Student: The target is a DUF559 domain-containing protein from Pyramidobacter: MLKNDFAKSISKNTDESFELEFAFAAPERRWRADIAFPRVKVAVEIDGGTWTLGRHNRPGSVLKDMEKGNGYATRGWLVFHAPWEWIEDGEKVSELKEAVCKAIEKRQIEIFYGLGR
The starting binder is a nanobody: QVQLVESGGGSVQAGGSLRLSCAASGYTSNIHDLGWFRQAPGKEREGVAALLLRRGATYYADSVKGRFTVSLDNAKNTVYLQMNSLKPEDTALYYCAAIYSSEISEYKRYYDSYWGQGTQVTVSA

Here is the predicted structure of the unmutated complex.
């Protein structure tokens, strides 16, 4: 399972727990993050590829994606978006993992310094 | 059980140096993050320096960058804060703090935090 292996690699390098298909907006909305690191509020959405005309051809689908994006933003999440093509590309996946790990690290320091308040 | 004990505080003239120590005990292999905070009279407690152990990253408040260094001696389970070029503004009660992380299953962790009792640093003009 490529999604699970990607999440495990980041968890190992950061010591952060992850969840798959995480309900970040329950009970208000039924939105789910493909991969979530809930303590640090970092998510990764893996899309069906940027070269497909799937659900993005429907006006309602585009609007629902925008609503979900705003749902993340108002709840303080950092969200990465990647097409499946990147997950299968050795160089692209390495770049993405490092970017996500760095975002997690910045959140880890925010949490640590937050102990003082 | 987890305990953090600070030492090394004292009085020094501006421009001087001090080294603070924080000895950790209890489940020290579970330490996730370690660092130092300070609180001056009438002010909020603020983060000074942090060490994020898994990735080996260090962070400093802007007011201490280039003057303070955080480090860890694994053999002694002791974190240090080397404070150089001290200023009267550095006068505060300094606290060690840690986040511990315990694995409860593969890739699932429980997190908790602990504080020391503090050590006073006084810097005179």
């Amino acid at each position: 399972m490529l999604k699970n292996d990607f999440a495990k690699s980041i968890s190992k390098n950061t010591d952060e727990s992850f969840e798959l298909e995480f309900a970040f907006a329950a009970p208000e909305r039924r939105w789910r993050a493909d991969i979530a690191f809930p303590r640090v509020k970092v998510a990764v959405e893996i899309d069906g590829g940027t070269w497909t005309l799937g659900r993005h051809n429907r006006p309602g689908s585009v609007l629902k994606d925008m609503e979900k994006g705003n749902g993340y933003a108002t709840r303080g999440w950092l969200v990465f978006h990647a097409p499946w093509e990147w997950i299968e590309d050795g160089e692209k996946v390495s770049e993405l993992k490092e970017a996500v790990c760095k975002a997690i690290e910045k959140r880890q320091i925010e949490i640590f310094y937050g102990l003082g308040r | 059980q987890v305990q953090l004990v600070e030492s090394g505080g004292g009085s020094v003239q501006a421009g001087g140096s001090l080294r603070l120590s924080c000895a950790a005990s209890g489940y020290t292999s579970n330490i996730h993050d370690l660092g130092w905070f300070r609180q001056a009279p009438g002010k909020e407690r603020e983060g000074v320096a942090a060490l994020l152990l898994r990735r080996g990253a260090t962070y400093y408040a802007d007011s201490v960058k280039g003057r303070f260094t955080v480090s860890l001696d694994n053999a002694k389970n002791t974190v240090y804060l080397q404070m150089n070029s001290l200023k009267p503004e550095d006068t505060a009660l300094y606290y060690c703090a840690a986040i511990y992380s315990s694995e409860i299953s593969e890739y699932k962790r429980y997190y908790d935090s602990y504080w020391g009792q503090g050590t006073q640093v006084t810097v005179s003009a």

Tutor: Every structure and binding outcome here is computed rather than measured.

Student: Suppose the binder carried L34V, R54N, A57Y and K108T, numbered sequentially along the chain. Would it become a poorer binder?

Tutor: Yes, a far poorer one by prediction. In CDR2, N54 still hydrogen bonds to the target backbone but cannot keep arginine's salt bridge to target D15. In CDR3, T108 gives up a salt bridge to target E19 and a hydrogen bond to the backbone of target F18. The larger Y57 rests against target E105, while binder Y59 loses its hold there. V34, like the leucine, only grazes target F112. The lost polar contacts may matter, but no single substitution can be blamed. The starting design remains our template.

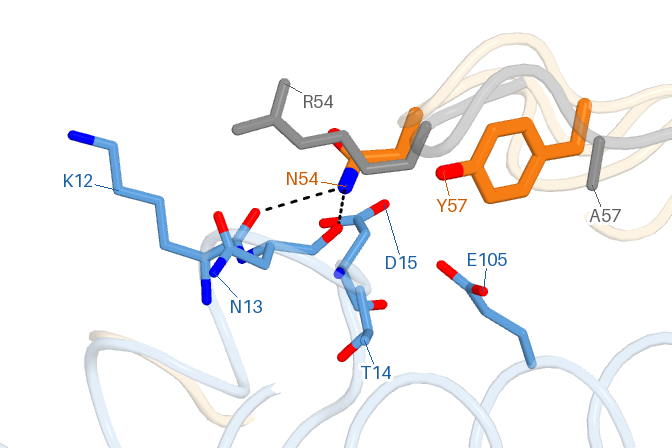
R54N and A57Y near target K12, N13, T14, D15 and E105, with old side chains gray, new ones orange and target residues blue. Each close-up shows one of several predicted models, with close polar atoms joined by dashes; the description keeps to bonds found in a majority of the models.

Student: Do G35P, R54K, Y59N and Y107E together improve binding?

Tutor: No, they are predicted to make it much worse, and the mutant has no reliable placement on the target. In the template, binder Y59 lies against target E105 and I109, and binder Y107 against target K8, S11 and F18. Both rings are removed, and proline constrains the backbone at the end of CDR1, but the cause cannot be traced.

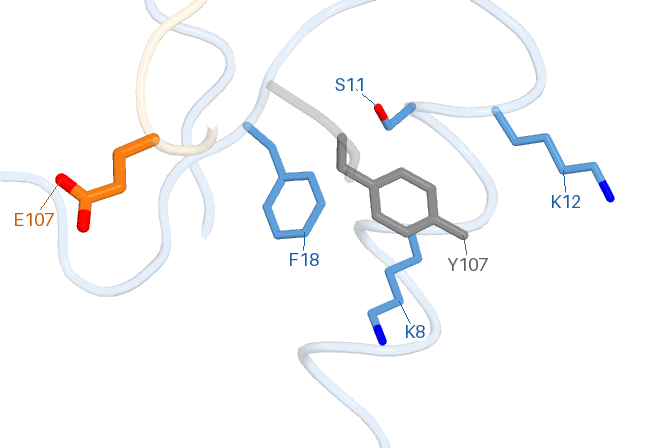
Y107E near target K8, S11, K12 and F18, with the mutant overlaid on the template's pose.

Student: If R55S, S101A, Y107G and R109Y were the only differences from the template, would binding remain the same?

Tutor: Yes, it is expected to stay about the same. S55 trades salt bridges with target E98 and E105 for a hydrogen bond to E105. In CDR3, A101 stays marginal, while G107 loses the ring's packing but bonds backbone to backbone with target F18. Y109 keeps its backbone bond to target S17 and covers target E16 as well as D15. Gains and losses may cancel, and we keep the template.

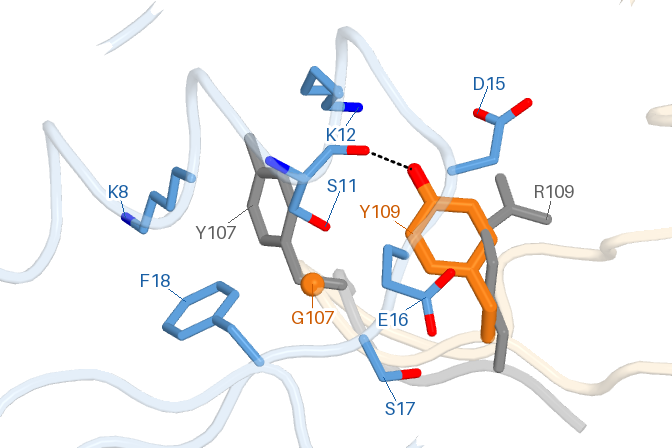
Y107G and R109Y beside target K8, S11, K12 and D15 through F18.

Student: How does R55T change affinity?

Tutor: The prediction is that it lowers it. Arginine reaches from CDR2 to the acidic target residues E98 and E105, whereas the short, neutral threonine only brushes E105. Binder H32 also loses its bond to the backbone of target D15. The salt bridges seem useful in this template, though the serine mutant managed without them in different company.

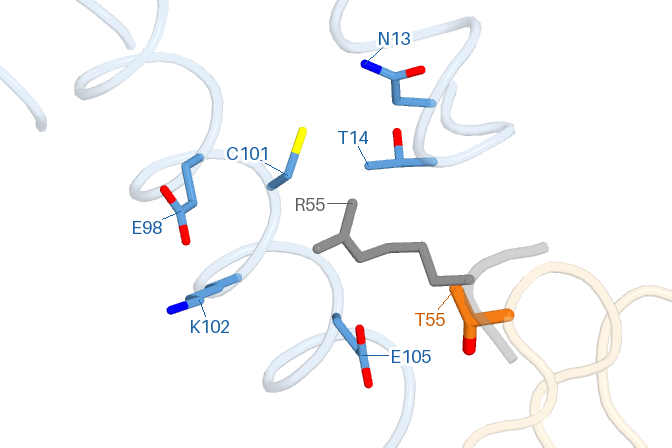
R55T facing target N13, T14, E98, C101, K102 and E105.

Student: Suppose D33I were present. Would this be a poorer binder?

Tutor: No, it is predicted to be a better one. This CDR1 position lies against target F112 both before and after. Holding a carboxylate against a phenyl ring is costly because the charge sheds water, so a hydrophobic isoleucine probably suits the spot better. Nearby contacts shift too, with binder L52 now meeting target I109 and binder H32 losing its bond to target D15. This mutant becomes the template.

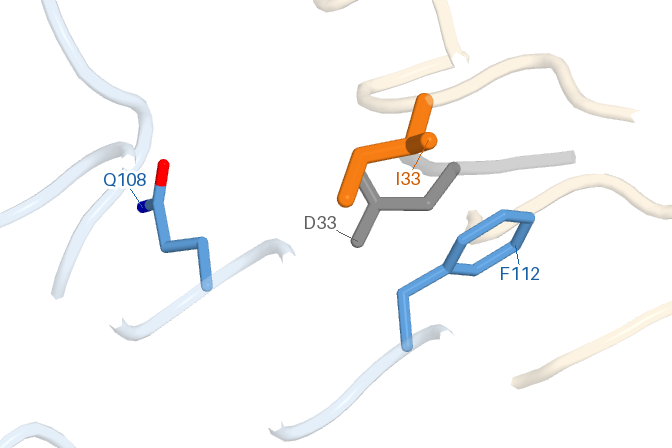
D33I next to target Q108 and F112.

Student: Does Y59L improve binding?

Tutor: No, it is roughly neutral in the prediction. The CDR2 tyrosine lies across target E105, K106 and I109. Leucine leaves the first two but keeps I109 and adds target Y113, and the backbone hydrogen bond to Y113 survives. One patch of packing apparently replaces another. Tyrosine stays.

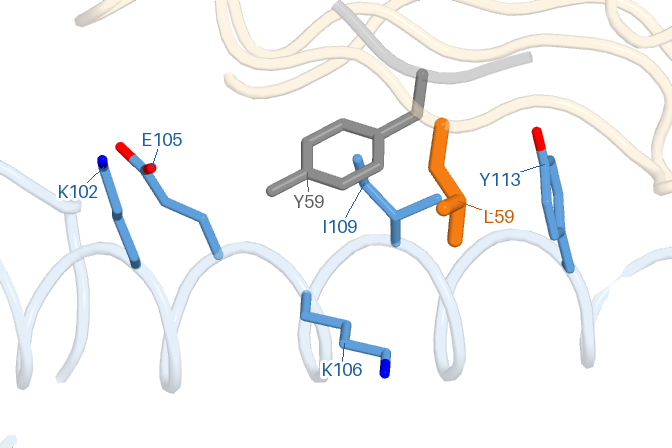
Y59L among target K102, E105, K106, I109 and Y113.

Student: If A57S were the only difference, would binding remain the same?

Tutor: Yes, about the same, as modelled. Alanine hardly reaches target E105, whereas serine hydrogen bonds to it, and binder Y59 now does too. Such bonds may only repay the cost of displacing water from a glutamate. The template is unchanged.

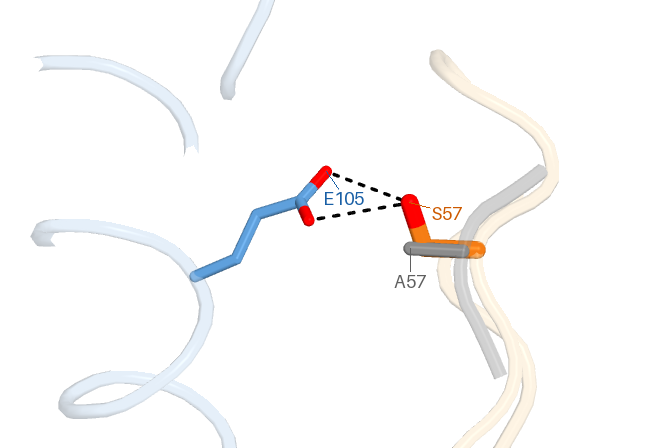
A57S beside target E105.

Student: How do H32Q, G35Y, Y59Q and S101R change affinity?

Tutor: They are predicted to lower it sharply. Q32 bonds to the backbone of target T14 and D15, and R101 gains a salt bridge to D15, while Q59 keeps only its contact with target I109. Y35 puts a large ring against target I109, F112 and Y113, and binder F37, A50 and A97 all lose F112. The ring may be crowding out the existing packing, although it is not tested alone.

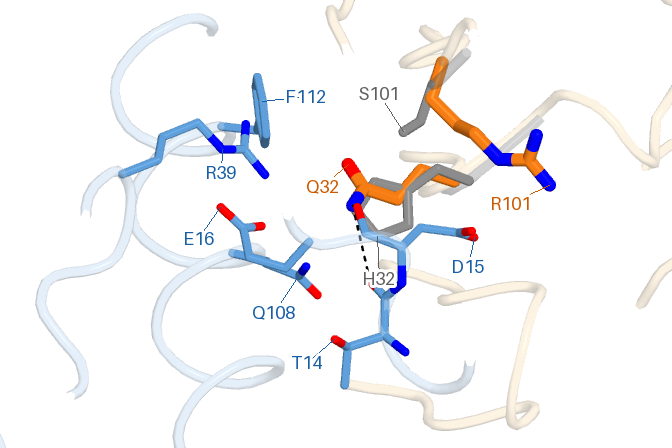
H32Q and S101R with target T14, D15, E16, R39, Q108 and F112.

Student: Suppose R55T were present now that the template has I33. Would it become a poorer binder?

Tutor: No, it is predicted to be about as good as before. Threonine again gives up the salt bridges to target E98 and E105, along with packing on target C101. This time binder H32 gains a bond to target Q108, and binder F37 and A50 regain target L115 and Y113, respectively. The value of R55 therefore seems to depend on the rest of the interface. We keep arginine.

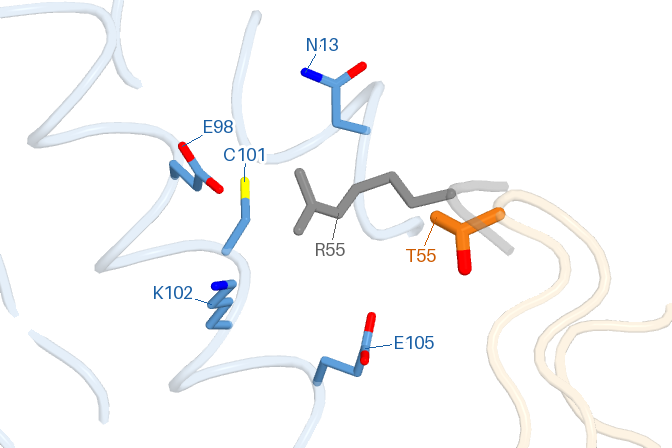
R55T near target N13, E98, C101, K102 and E105.

Student: Do G35L, A57P, Y107I and K108R improve binding?

Tutor: No, predicted binding is much worse, with no dependable model of the complex. In the template, binder G35, A57 and K108 make only glancing contacts, and Y107 lies against target F18. Leucine might crowd target F112, or proline might distort CDR2, but there are no new contacts to settle the matter.

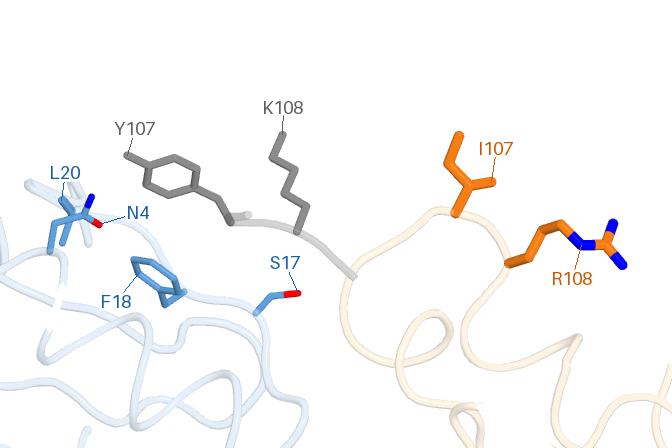
Y107I and K108R near target N4, S17, F18 and L20, with the mutant superimposed on the template's pose.

Student: If A57N, E103R, R109Y and S113N were the only differences, would binding remain the same?

Tutor: No, it is predicted to increase. N57 hydrogen bonds to target E105, and N113, in CDR3, packs against target L115, which serine scarcely reached. Y109 gives up a salt bridge to target D15 but keeps the packing on D15 and E16 and the backbone bond to target S17, while binder S101 picks up a bond to D15. Unlike the glutamate, R103 makes steady contact, lying against target K12 despite their like charges. A closer fit at several places may explain the gain, and all four go into the template together.

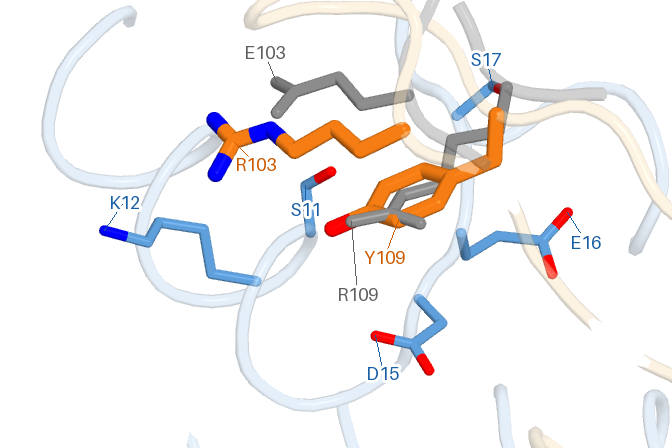
R109Y and E103R by target S11, K12, D15, E16 and S17.

Student: How do I33P, G35Y, L52V and Y109F change affinity?

Tutor: They lower it greatly in the prediction. P33 loses isoleucine's packing on target Q108 and F112, and the shorter V52 no longer reaches target I109. Y35 again presses against target I109, F112 and Y113, while binder A50 loses F112 and binder Y59 loses its backbone bond to Y113. F109 keeps the tyrosine's contacts, so the trouble more likely lies along the target's hydrophobic helix face.

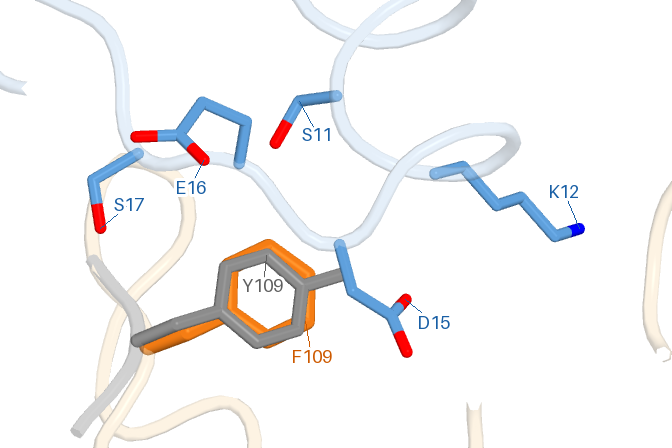
Y109F alongside target S11, K12, D15, E16 and S17.

Student: Suppose R54K were present. Would this become a poorer binder?

Tutor: No, it is expected to be about as good. Lysine keeps the hydrogen bond to the backbone of target K12, the packing on target N13 and the salt bridge to target D15. Either long, positive side chain seems to serve, which suggests lysine was not the problem in the earlier mutant containing it. The template keeps R54.

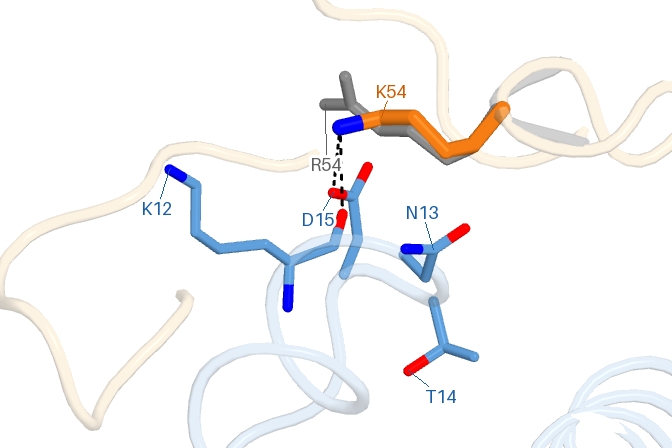
R54K next to target K12, N13, T14 and D15.

Student: Does K108Q improve binding?

Tutor: No, the predicted effect is roughly neutral. In this template the lysine has no salt bridge to lose, and both it and glutamine merely skim target S17. Lysine stays.

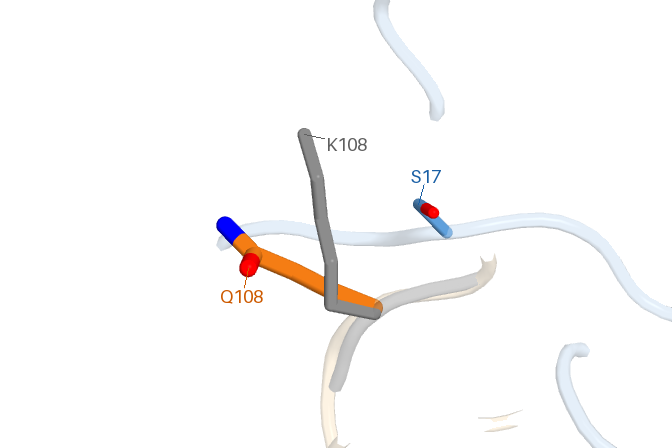
K108Q near target S17.

Student: If R55I, Y59L, Y109F and N113R were the only differences, would binding remain the same?

Tutor: No, it is predicted to fall steeply. I55 loses both salt bridges and L59 loses the hydrogen bond to target E105, leaving that glutamate with fewer polar partners. R113 no longer holds target L115, and binder I99 loses it too. F109 preserves the tyrosine's contacts. Y59L was tolerated alone in an earlier template, so the damage may come from the other substitutions or from losses adding up.

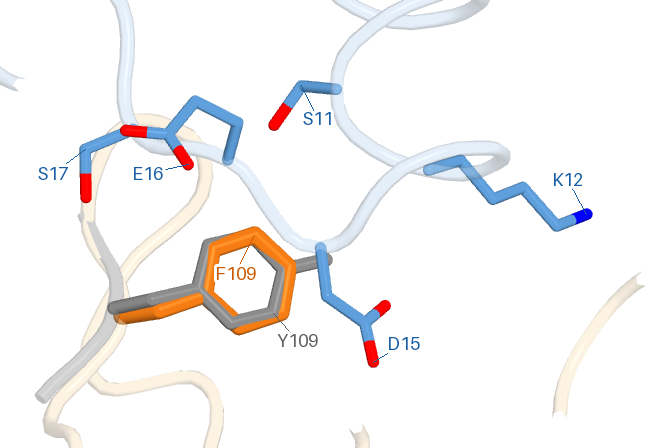
Y109F with target S11, K12, D15, E16 and S17.

Student: How does Y107G change affinity?

Tutor: It probably leaves it unchanged, by prediction. The ring's packing on target F18 disappears, but the backbone bond to F18 needs no side chain and persists. Binder K108 also regains its bond to F18 and its salt bridge to target E19, perhaps compensating. We keep the tyrosine.

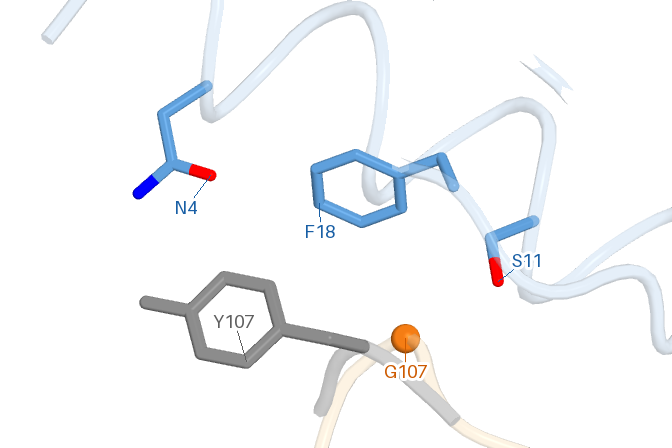
Y107G near target N4, S11 and F18.

Student: Suppose I33T, G35D, R55N and I99S were present. Would this become a poorer binder?

Tutor: Yes, a far poorer one, as modelled. I33 and the CDR3 residue I99 both pack against target F112, and I99 also against target L115. Their polar replacements hydrogen bond to target Y113 instead, and D35 brings a charge up against that ring. N55 trades its salt bridges for a hydrogen bond to target E105. Framework residues F37 and R45 lose target G116. The new bonds are probably poor payment for the lost hydrophobic packing.

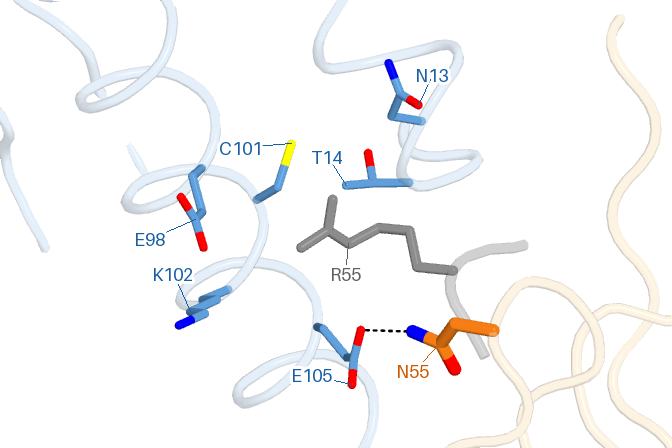
R55N facing target N13, T14, E98, C101, K102 and E105.

Student: Which design comes out best overall?

Tutor: The template carrying D33I, A57N, E103R, R109Y and S113N. It is predicted to bind better than the start, and its modelled interface is confident: QVQLVESGGGSVQAGGSLRLSCAASGYTSNIHILGWFRQAPGKEREGVAALLLRRGNTYYADSVKGRFTVSLDNAKNTVYLQMNSLKPEDTALYYCAAIYSSRISEYKYYYDNYWGQGTQVTVSA

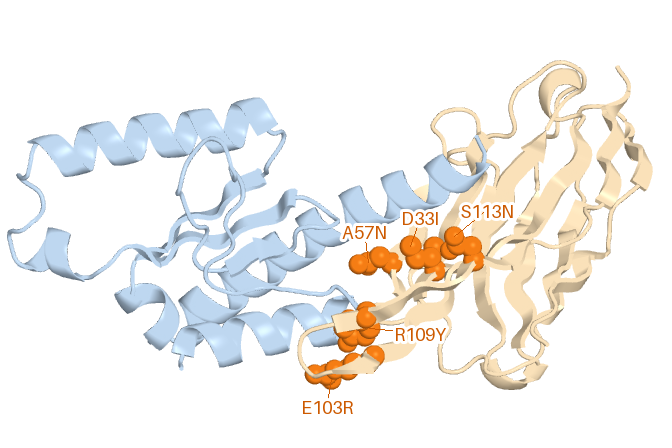
The final complex, with the target pale blue, the binder pale orange and side chains that differ from the start as orange spheres.

Student: What does this target want from a binder?

Tutor: The predictions favor hydrophobic cover for the helix face bearing target I109, F112, Y113 and L115. Binder I33, A50, L52, Y59 and I99 supply it, along with framework F37 and W115. The clearest lesson is isoleucine rather than aspartate at binder position 33.

Around that core, they favor a long positive side chain at binder 54 for target D15, and polar partners for target E105 at binder 55, 57 and 59, though R55 matters only in some settings. CDR3 holds target D15 through F18 largely by backbone hydrogen bonds from binder 107, 109 and 111, and the side chains at 107 and 108 tolerate change. N57, R103, Y109 and N113 are supported as a set.

The predictions argue against putting polar or charged groups on the hydrophobic face, or removing several contacts around target E105 and L115 at once. They also favor keeping binder G35, since every mutant replacing it fares far worse, although each carries other substitutions too.